# Shaping a nanobody against a rhizobial DUF982 protein

A methionine, flanked by leucines and a nearby lysine, marks a largely helical site on our target, a DUF982 domain-containing protein from the Rhizobium/Agrobacterium group. The binder is a 114-residue nanobody. All structures and binding changes here reflect a prediction model's assessment of each variant, not measurements.

Target sequence: MIIQKSDRCADVVWAEPVMIQLRQGEPEKISGPLQALNCLAQRWPEAEGEQYWKAKKLCMAALGERIPCAGVRDAFVAAAAEAHMLVTRN

Starting nanobody: QVQLVESGGGLVQAEGSLRLSCLVSGDVNFYLYAGWYRQAPGKQREFVARINLFGEIEYADSVRGRFTISKDNSKKTLYLQMGSLQPEDTAVYYCRLEGRRDYWGQGTQVTVSS

Predicted structure:
């Protein structure tokens, strides 16, 4: 019997993307947990703060299949708001 | 397809050093950790070291202070610098990418003689 992996957190696409404004550049649409993790890991300006830390840990755990993917979007929104990057007029 | 090929193993005297390399080829979409594991004869494969997407590094207690993991993204290569080698470090060493899928190399033998 071959068990295929499906419904993984890396494949989740949010019904409502999160719009963020990085310090320089155009606003970006973040559409899922994988994009959120990459943003946190590679493009976050100060890489510090309580909400950043929580979002980082949650994303790593969810994408590593240790916990359900639920809540990743909310955690990312909180981190973006903390960093003053959240675009709320979408 | 993704392939991981380890190299750099061999026979070395106790207190010696070796540098292992892991060349990653193919299209790797995503990973959370890149790391090294080892398996001595008759034992289960055990964790040695890994580095995550944020650049954070973890070591097994048995190798902390003696081994150094690093990576070179431009060369798609993961390294393990092993110093102060002891006979108990004798094992087949495997590199691993963890993420959406797990990828393992075929391993390279490290033998430390007393």
């Amino acid at each position: 019997m071959i068990i295929q992996k499906s419904d993984r957190c890396a494949d989740v696409v949010w019904a409502e993307p999160v719009m963020i404004q990085l310090r320089q550049g155009e606003p970006e649409k973040i559409s899922g947990p994988l994009q959120a993790l990459n943003c946190l890991a590679q493009r976050w300006p100060e890489a510090e703060g309580e909400q950043y830390w929580k979002a980082k840990k949650l994303c790593m755990a969810a994408l590593g299949e240790r916990i359900p993917c639920a809540g990743v979007r909310d955690a990312f929104v909180a981190a973006a708001a903390e960093a003053h990057m959240l675009v709320t007029r979408n | 397809q993704v392939q991981l090929v380890e190299s750099g193993g061999g026979l070395v005297q106790a207190e010696g050093s070796l540098r292992l390399s892991c060349l990653v080829s193919g299209d790797v979409n995503f990973y959370l950790y890149a790391g090294w594991y080892r398996q001595a004869p008759g034992k289960q494969r055990e964790f040695v070291a890994r580095i995550n997407l944020f650049g954070e590094i973890e070591y097994a207690d048995s190798v902390r202070g003696r081994f150094t993991i690093s990576k070179d993204n431009s060369k798609k290569t993961l390294y393990l610098q092993m110093g102060s080698l002891q006979p108990e470090d004798t094992a087949v060493y495997y590199c691993r990418l963890e993420g959406r899928r797990d990828y393992w190399g075929q391993g390279t033998q490290v033998t430390v003689s007393s």

Numbering runs sequentially along each chain rather than following an antibody scheme. At the start, the binder's CDR1 loop sets F30, L32 and Y33 against the patch formed by target L34, M60 and L63. In CDR2, L53 and F54 meet the surface around target L37, while E56 pairs with target K56. From CDR3, R100 reaches target R8 and D11.

All mutations are in the nanobody. Each variant is built on, and compared with, the current lead, meaning the best design so far.

## 1. What happens with R50T and L53V?

The pair is favored by the calculation and becomes the current lead. In CDR2, neither arginine nor threonine at position 50 keeps steady contact with the target. V53 retains the leucine's contact with target L37 and adds A41, although binder R100 loses its backbone hydrogen bond to target R8. A compact, branched side chain may fit this helix face better, but the credit cannot be divided between the mutations.

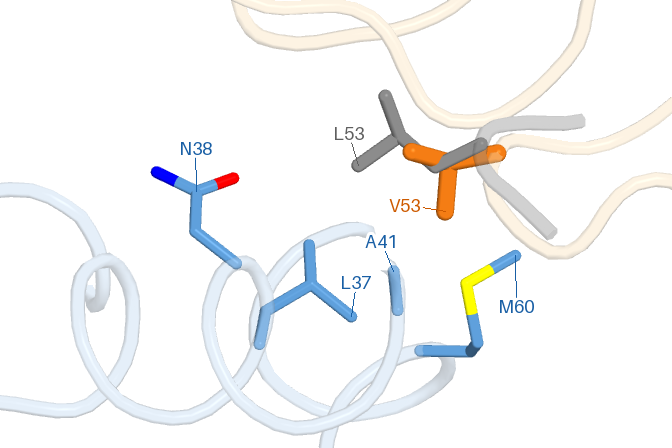
L53V beside target L37, N38, A41 and M60, with the old side chain gray, the new one orange and target residues blue. Throughout, dashed lines are the polar contacts of just the one model drawn; the description keeps to bonds found in a majority of the models.

## 2. How do L32F and Y33W fare in CDR1?

Together they are expected to reduce affinity sharply. In the current lead, binder L32 touches target M60 and L63, and Y33 also rests against M60. With both enlarged, the model cannot place the nanobody reliably. The bigger rings may crowd this hydrophobic patch, though either mutation could be responsible.

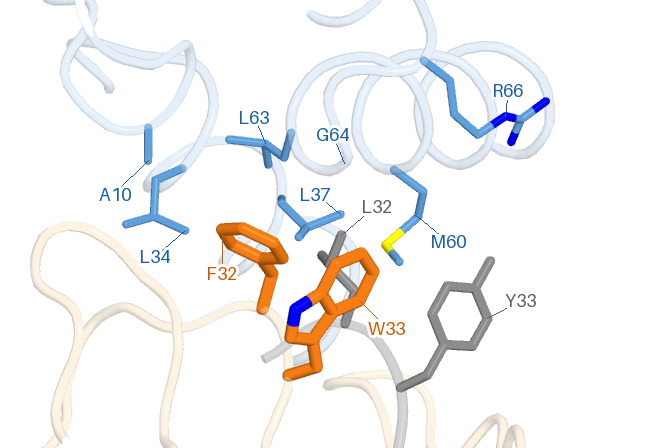
L32F and Y33W near target L34, L37, M60 and L63.

## 3. What does F54S do in CDR2?

The calculation strongly disfavors it. Binder F54 lies among target L37, L40, A41, Y52, K56 and M60, and the serine variant has no dependable binding geometry. A small polar side chain probably leaves this mostly nonpolar pocket unfilled.

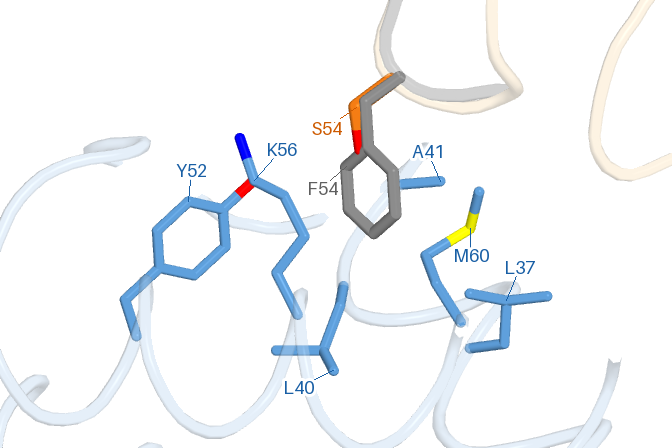
F54S, laid onto the earlier design's pose, with target L37, L40, A41, Y52, K56 and M60.

## 4. And what about F54L?

Leucine is also expected to weaken binding greatly, and its placement on the target is uncertain. It preserves hydrophobic character but lacks the broad, flat ring that spans the pocket from target L37 to M60. The inference is that size and shape matter here, beyond simple greasiness.

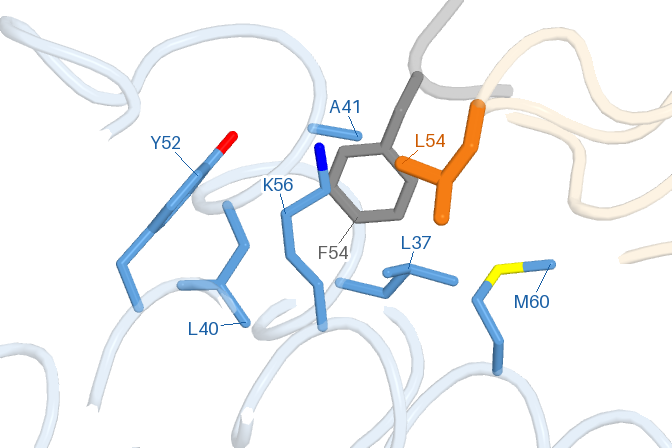
F54L among target L37, L40, A41, Y52, K56 and M60.

## 5. What follows from combining L32I and F54Y?

This variant is heavily disfavored. Isoleucine changes the branching of the binder residue facing target M60 and L63, while tyrosine adds a hydroxyl to the ring in the neighboring pocket. No trustworthy complex emerges. Burying a hydroxyl without a partner could be costly, but this pair does not isolate that effect.

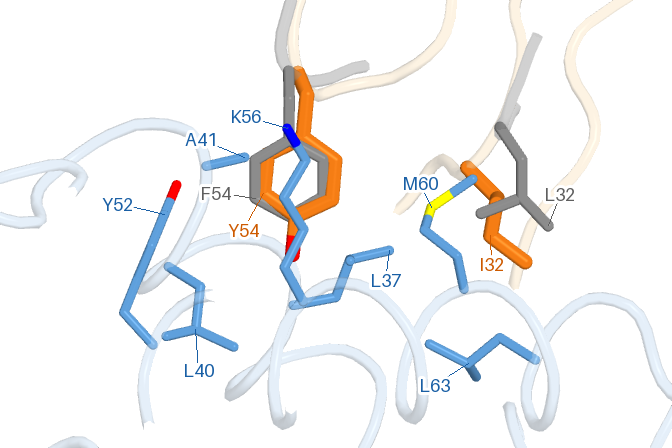
F54Y and L32I with target L37, L40, A41, Y52, K56, M60 and L63.

## 6. How does N52H affect the design?

Predicted affinity falls steeply. Binder N52, in CDR2, sits against target M60 in the current lead, and with histidine the model finds no convincing arrangement. The ring may need more room than is available beside a methionine already surrounded by binder L32, Y33 and F54.

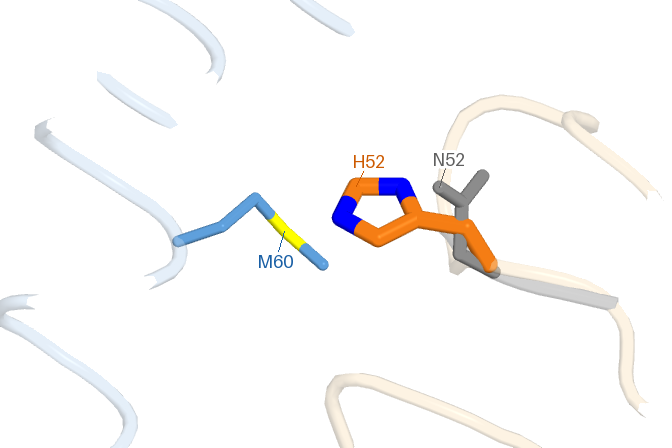
N52H, laid onto the earlier design's pose, beside target M60.

## 7. What is the effect of E56T?

A large loss of affinity is expected. The binder's CDR2 glutamate forms a salt bridge with target K56, whereas the threonine variant cannot be docked with confidence. Threonine is both shorter and uncharged, so lost reach, lost charge or both could explain the result.

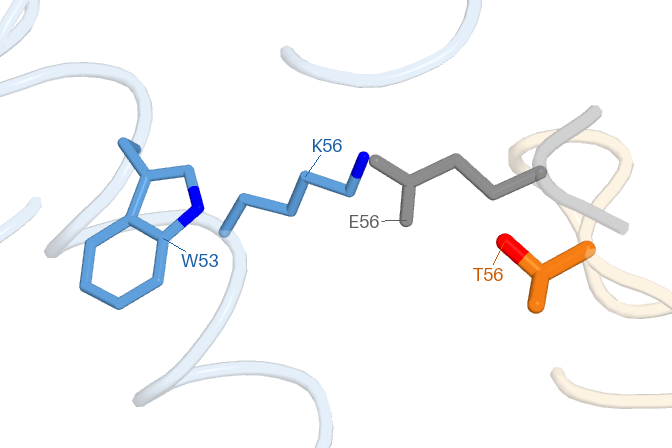
E56T near target W53 and K56.

## 8. Where does N52Q leave the design?

It is strongly disfavored by the calculation. Glutamine keeps the amide of the asparagine that touches target M60 and adds just one methylene, yet the binding mode becomes uncertain. Alongside the histidine result, this suggests little room for growth at binder position 52.

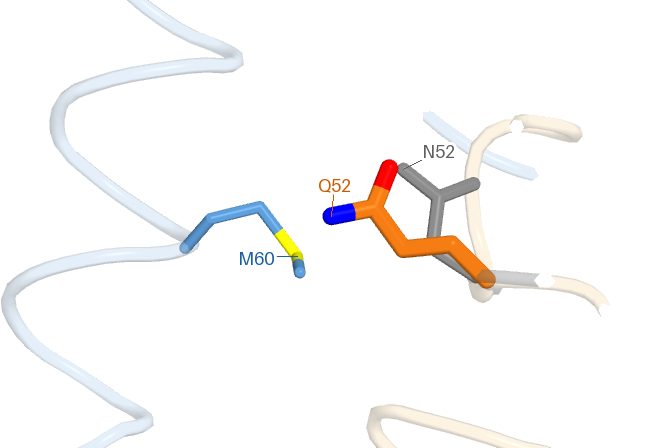
N52Q next to target M60.

## 9. What do L32Y and R100Y do together?

They are expected to reduce affinity, and the nanobody shifts on the target. Binder Y32 keeps target L63 and gains L34 and L37, but leaves M60. In CDR3, R100 forms a salt bridge with target D11 while lying near the like-charged R8. Y100 gives up that bridge, makes a backbone hydrogen bond to R8 and leans against target L34.

Elsewhere, binder F30 trades target A10 for L37, N38 and Q42, and binder F54 loses target L40. The new contacts apparently do not repay the lost charge pair and disturbed hydrophobic fit.

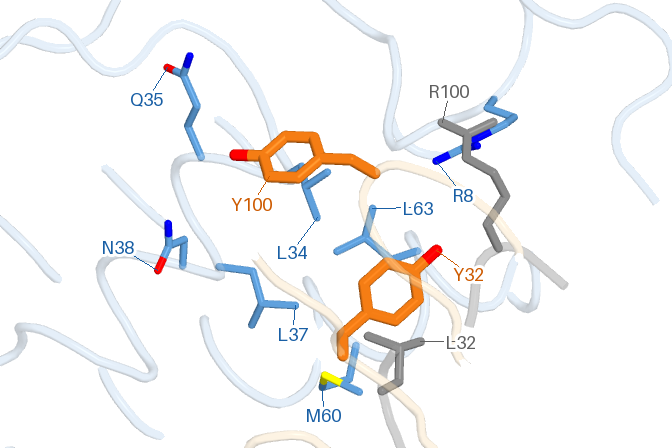
L32Y and R100Y with target R8, L34, L37, M60 and L63.

## 10. What does L32Y do alone?

By itself it is heavily disfavored, and the current lead stays in place. Replacing the leucine that meets target M60 and L63 leaves the complex poorly defined, perhaps because an aromatic ring is too bulky here. The previous variant suffers less, so R100Y seems to cushion Y32, although that does not show it would help alone.

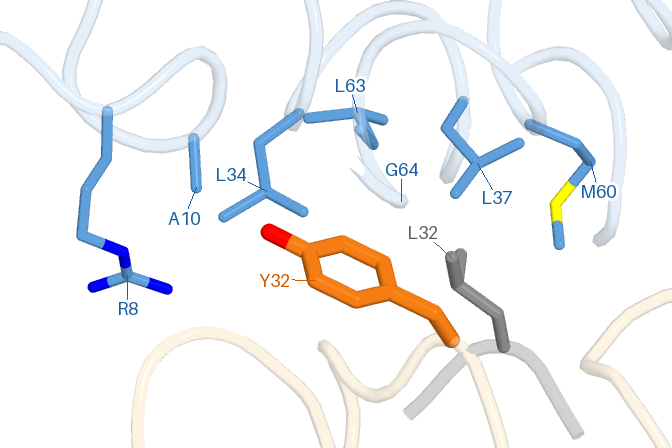
L32Y near target L34, L37, M60 and L63.

## 11. How does the calculation treat N52Y with R101F?

It disfavors the pair strongly. Binder N52 adjoins target M60, while R101 in CDR3 has no lasting target contact. With aromatic rings at both positions, the model settles on no reliable orientation. Crowding at binder position 52 would fit the histidine and glutamine results, but R101F may contribute too.

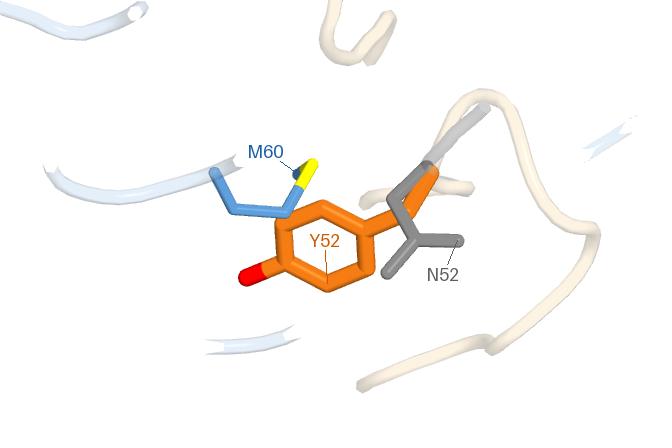
N52Y, laid onto the earlier design's pose, beside target M60.

## 12. What comes of F30N with L32I?

This combination is expected to enhance affinity, and it becomes the current lead. The nanobody shifts position. Where binder F30 touches target A10 and L34, N30 meets L34, Q35 and N38, a more polar setting that plausibly suits an amide. Binder I32 keeps target M60 and L63 and adds L34 and L37.

Backbone hydrogen bonds also appear, from binder Y31 to target N38 and from binder G99 and R100 to target R8. Neither mutation is tested alone, but the result shows that L32I, disfavored alongside F54Y, can belong to a favored design.

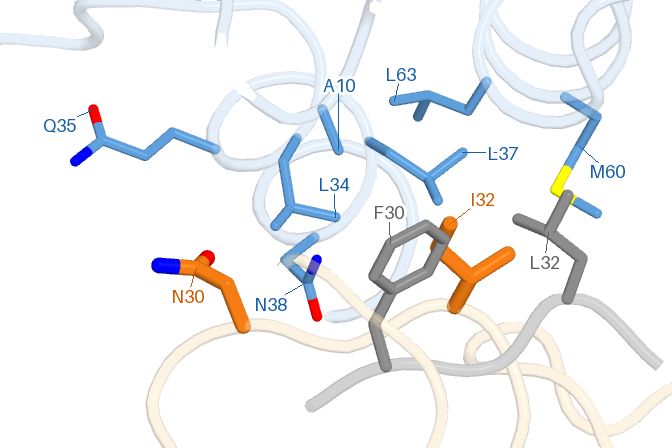
L32I and F30N with target A10, L34, Q35, L37, N38, M60 and L63.

## 13. What difference does E56Q make?

Binding is predicted to be much weaker. The binder's salt bridge to target K56 dwindles to a glancing contact. Glutamine has nearly the size and shape of glutamate, so this result, together with E56T, points to the negative charge as the important feature.

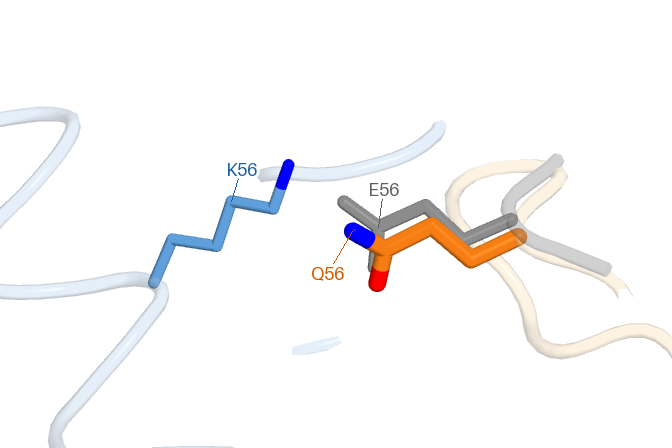
E56Q beside target K56.

## 14. What happens when N30H accompanies E56Q?

The variant is strongly disfavored. Binder H30 meets target L34, Q35 and N38 just as the asparagine does, while Q56 only grazes target K56. Since E56Q alone brings a large predicted loss, we learn little about histidine at position 30.

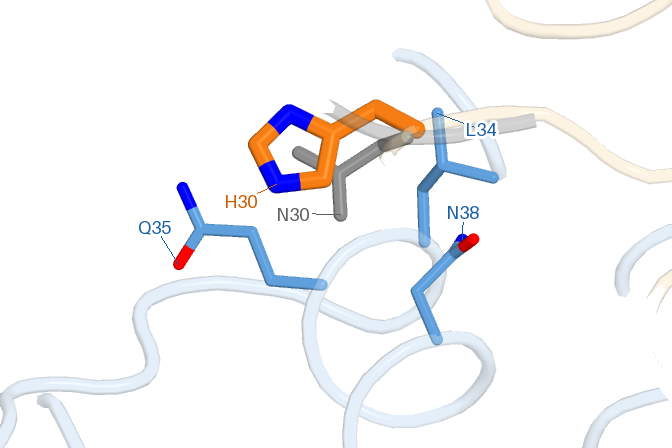
N30H with target L34, Q35 and N38.

## 15. What does N29P do in CDR1?

The calculation favors it, so proline is carried into the current lead. Binder N29 only brushes target N38, and P29 has no persistent target contact, so the contacts do not explain the gain. Proline restricts the backbone and might hold the loop in a useful shape.

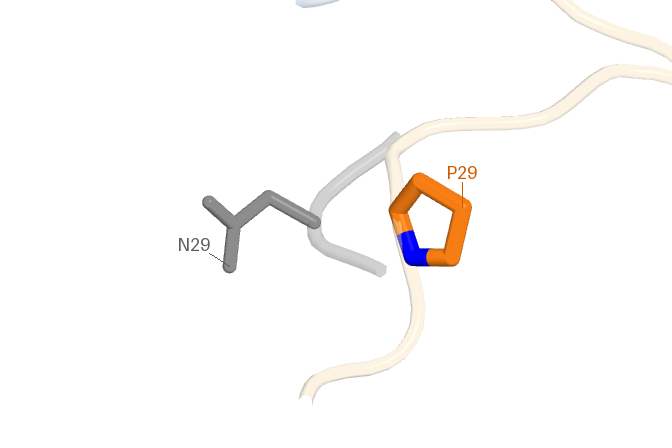
N29P, with no target residue close enough to be drawn.

## 16. How do N30S and E56Q perform as a pair?

Expected affinity drops markedly. Binder S30 preserves the asparagine's contacts in the current lead, target L34 and N38, but Q56 no longer engages target K56 steadily. The missing salt bridge is again the likely cause, leaving serine's own effect unresolved.

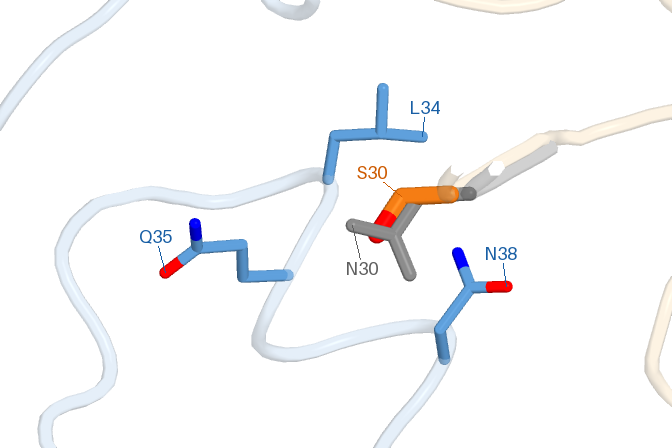
N30S with target L34, Q35 and N38.

## 17. What results from Y31Q and Y33F?

These CDR1 mutations are heavily disfavored as a pair, and no credible placement is found. In the current lead, binder Y31 makes a backbone hydrogen bond to target N38, and Y33 lies against target M60. Glutamine could in principle keep a backbone bond, and phenylalanine keeps the ring, so the contacts offer no clear explanation. Either tyrosine might help support the loop.

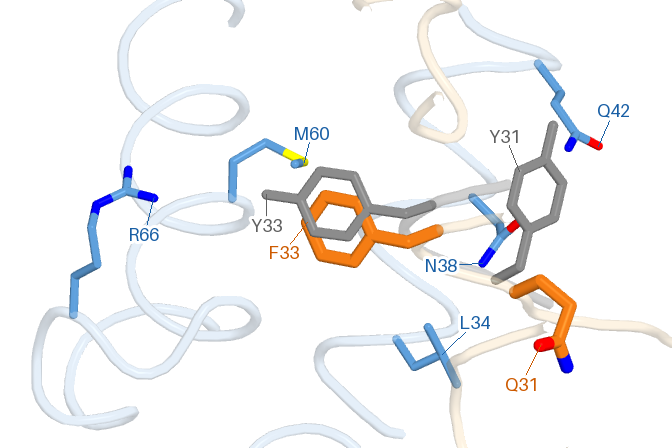
Y31Q and Y33F near target L34, N38, Q42, M60 and R66.

## 18. What is the outcome of Y31H with G99D?

The pair is expected to cut affinity substantially, and the modelled complex is unreliable. Both original residues take part in backbone hydrogen bonds, binder Y31 with target N38 and G99, in CDR3, with target R8. Aspartate might seem a natural partner for arginine, but replacing glycine adds bulk and limits backbone freedom. That change, the lost tyrosine or both may be responsible.

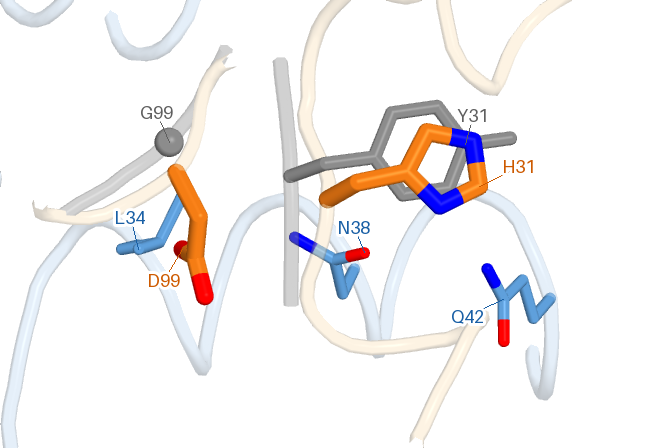
Y31H and G99D, laid onto the earlier design's pose, with target L34, N38 and Q42.

## What does this target want from a binder?

The best design overall is variant 15, carrying N29P, F30N, L32I, R50T and L53V. The calculation favors it strongly over the starting nanobody and models its interface with confidence.

Final nanobody: QVQLVESGGGLVQAEGSLRLSCLVSGDVPNYIYAGWYRQAPGKQREFVATINVFGEIEYADSVRGRFTISKDNSKKTLYLQMGSLQPEDTAVYYCRLEGRRDYWGQGTQVTVSS

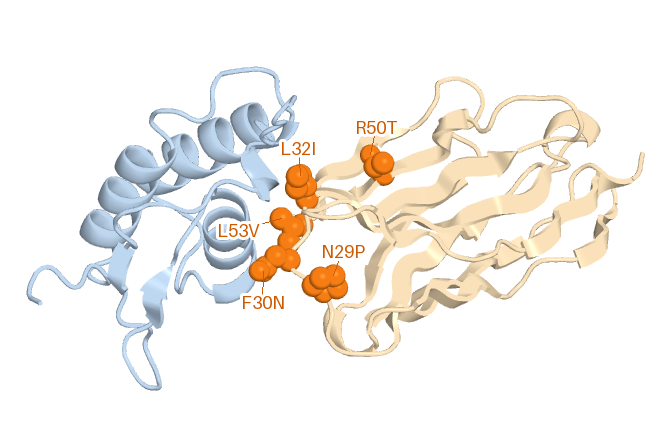
The final complex, with the target pale blue, the binder pale orange and side chains that differ from the start as orange spheres.

The predictions favor a closely fitted hydrophobic center. Binder F54 fills the pocket formed by target L37, L40, A41, K56 and M60. Beside it, aliphatic I32 spans target L34, L37, M60 and L63, while Y33 and compact N52 flank M60. Binder V53 covers target L37, A41 and Q42.

Around that center, they favor a negative charge at binder position 56, opposite target K56. The best design also pairs binder R100 with target D11, sets polar N30 by target L34 and N38, and keeps backbone hydrogen bonds from binder Y31 to target N38 and from G99 and R100 to target R8. Proline is favored at binder position 29, apparently indirectly.

The calculations argue against replacing binder F54 with smaller residues, enlarging N52, putting tyrosine at position 32 or neutralizing E56. Changes to binder Y31, Y33 and G99 are disfavored too, though they are tested only in pairs.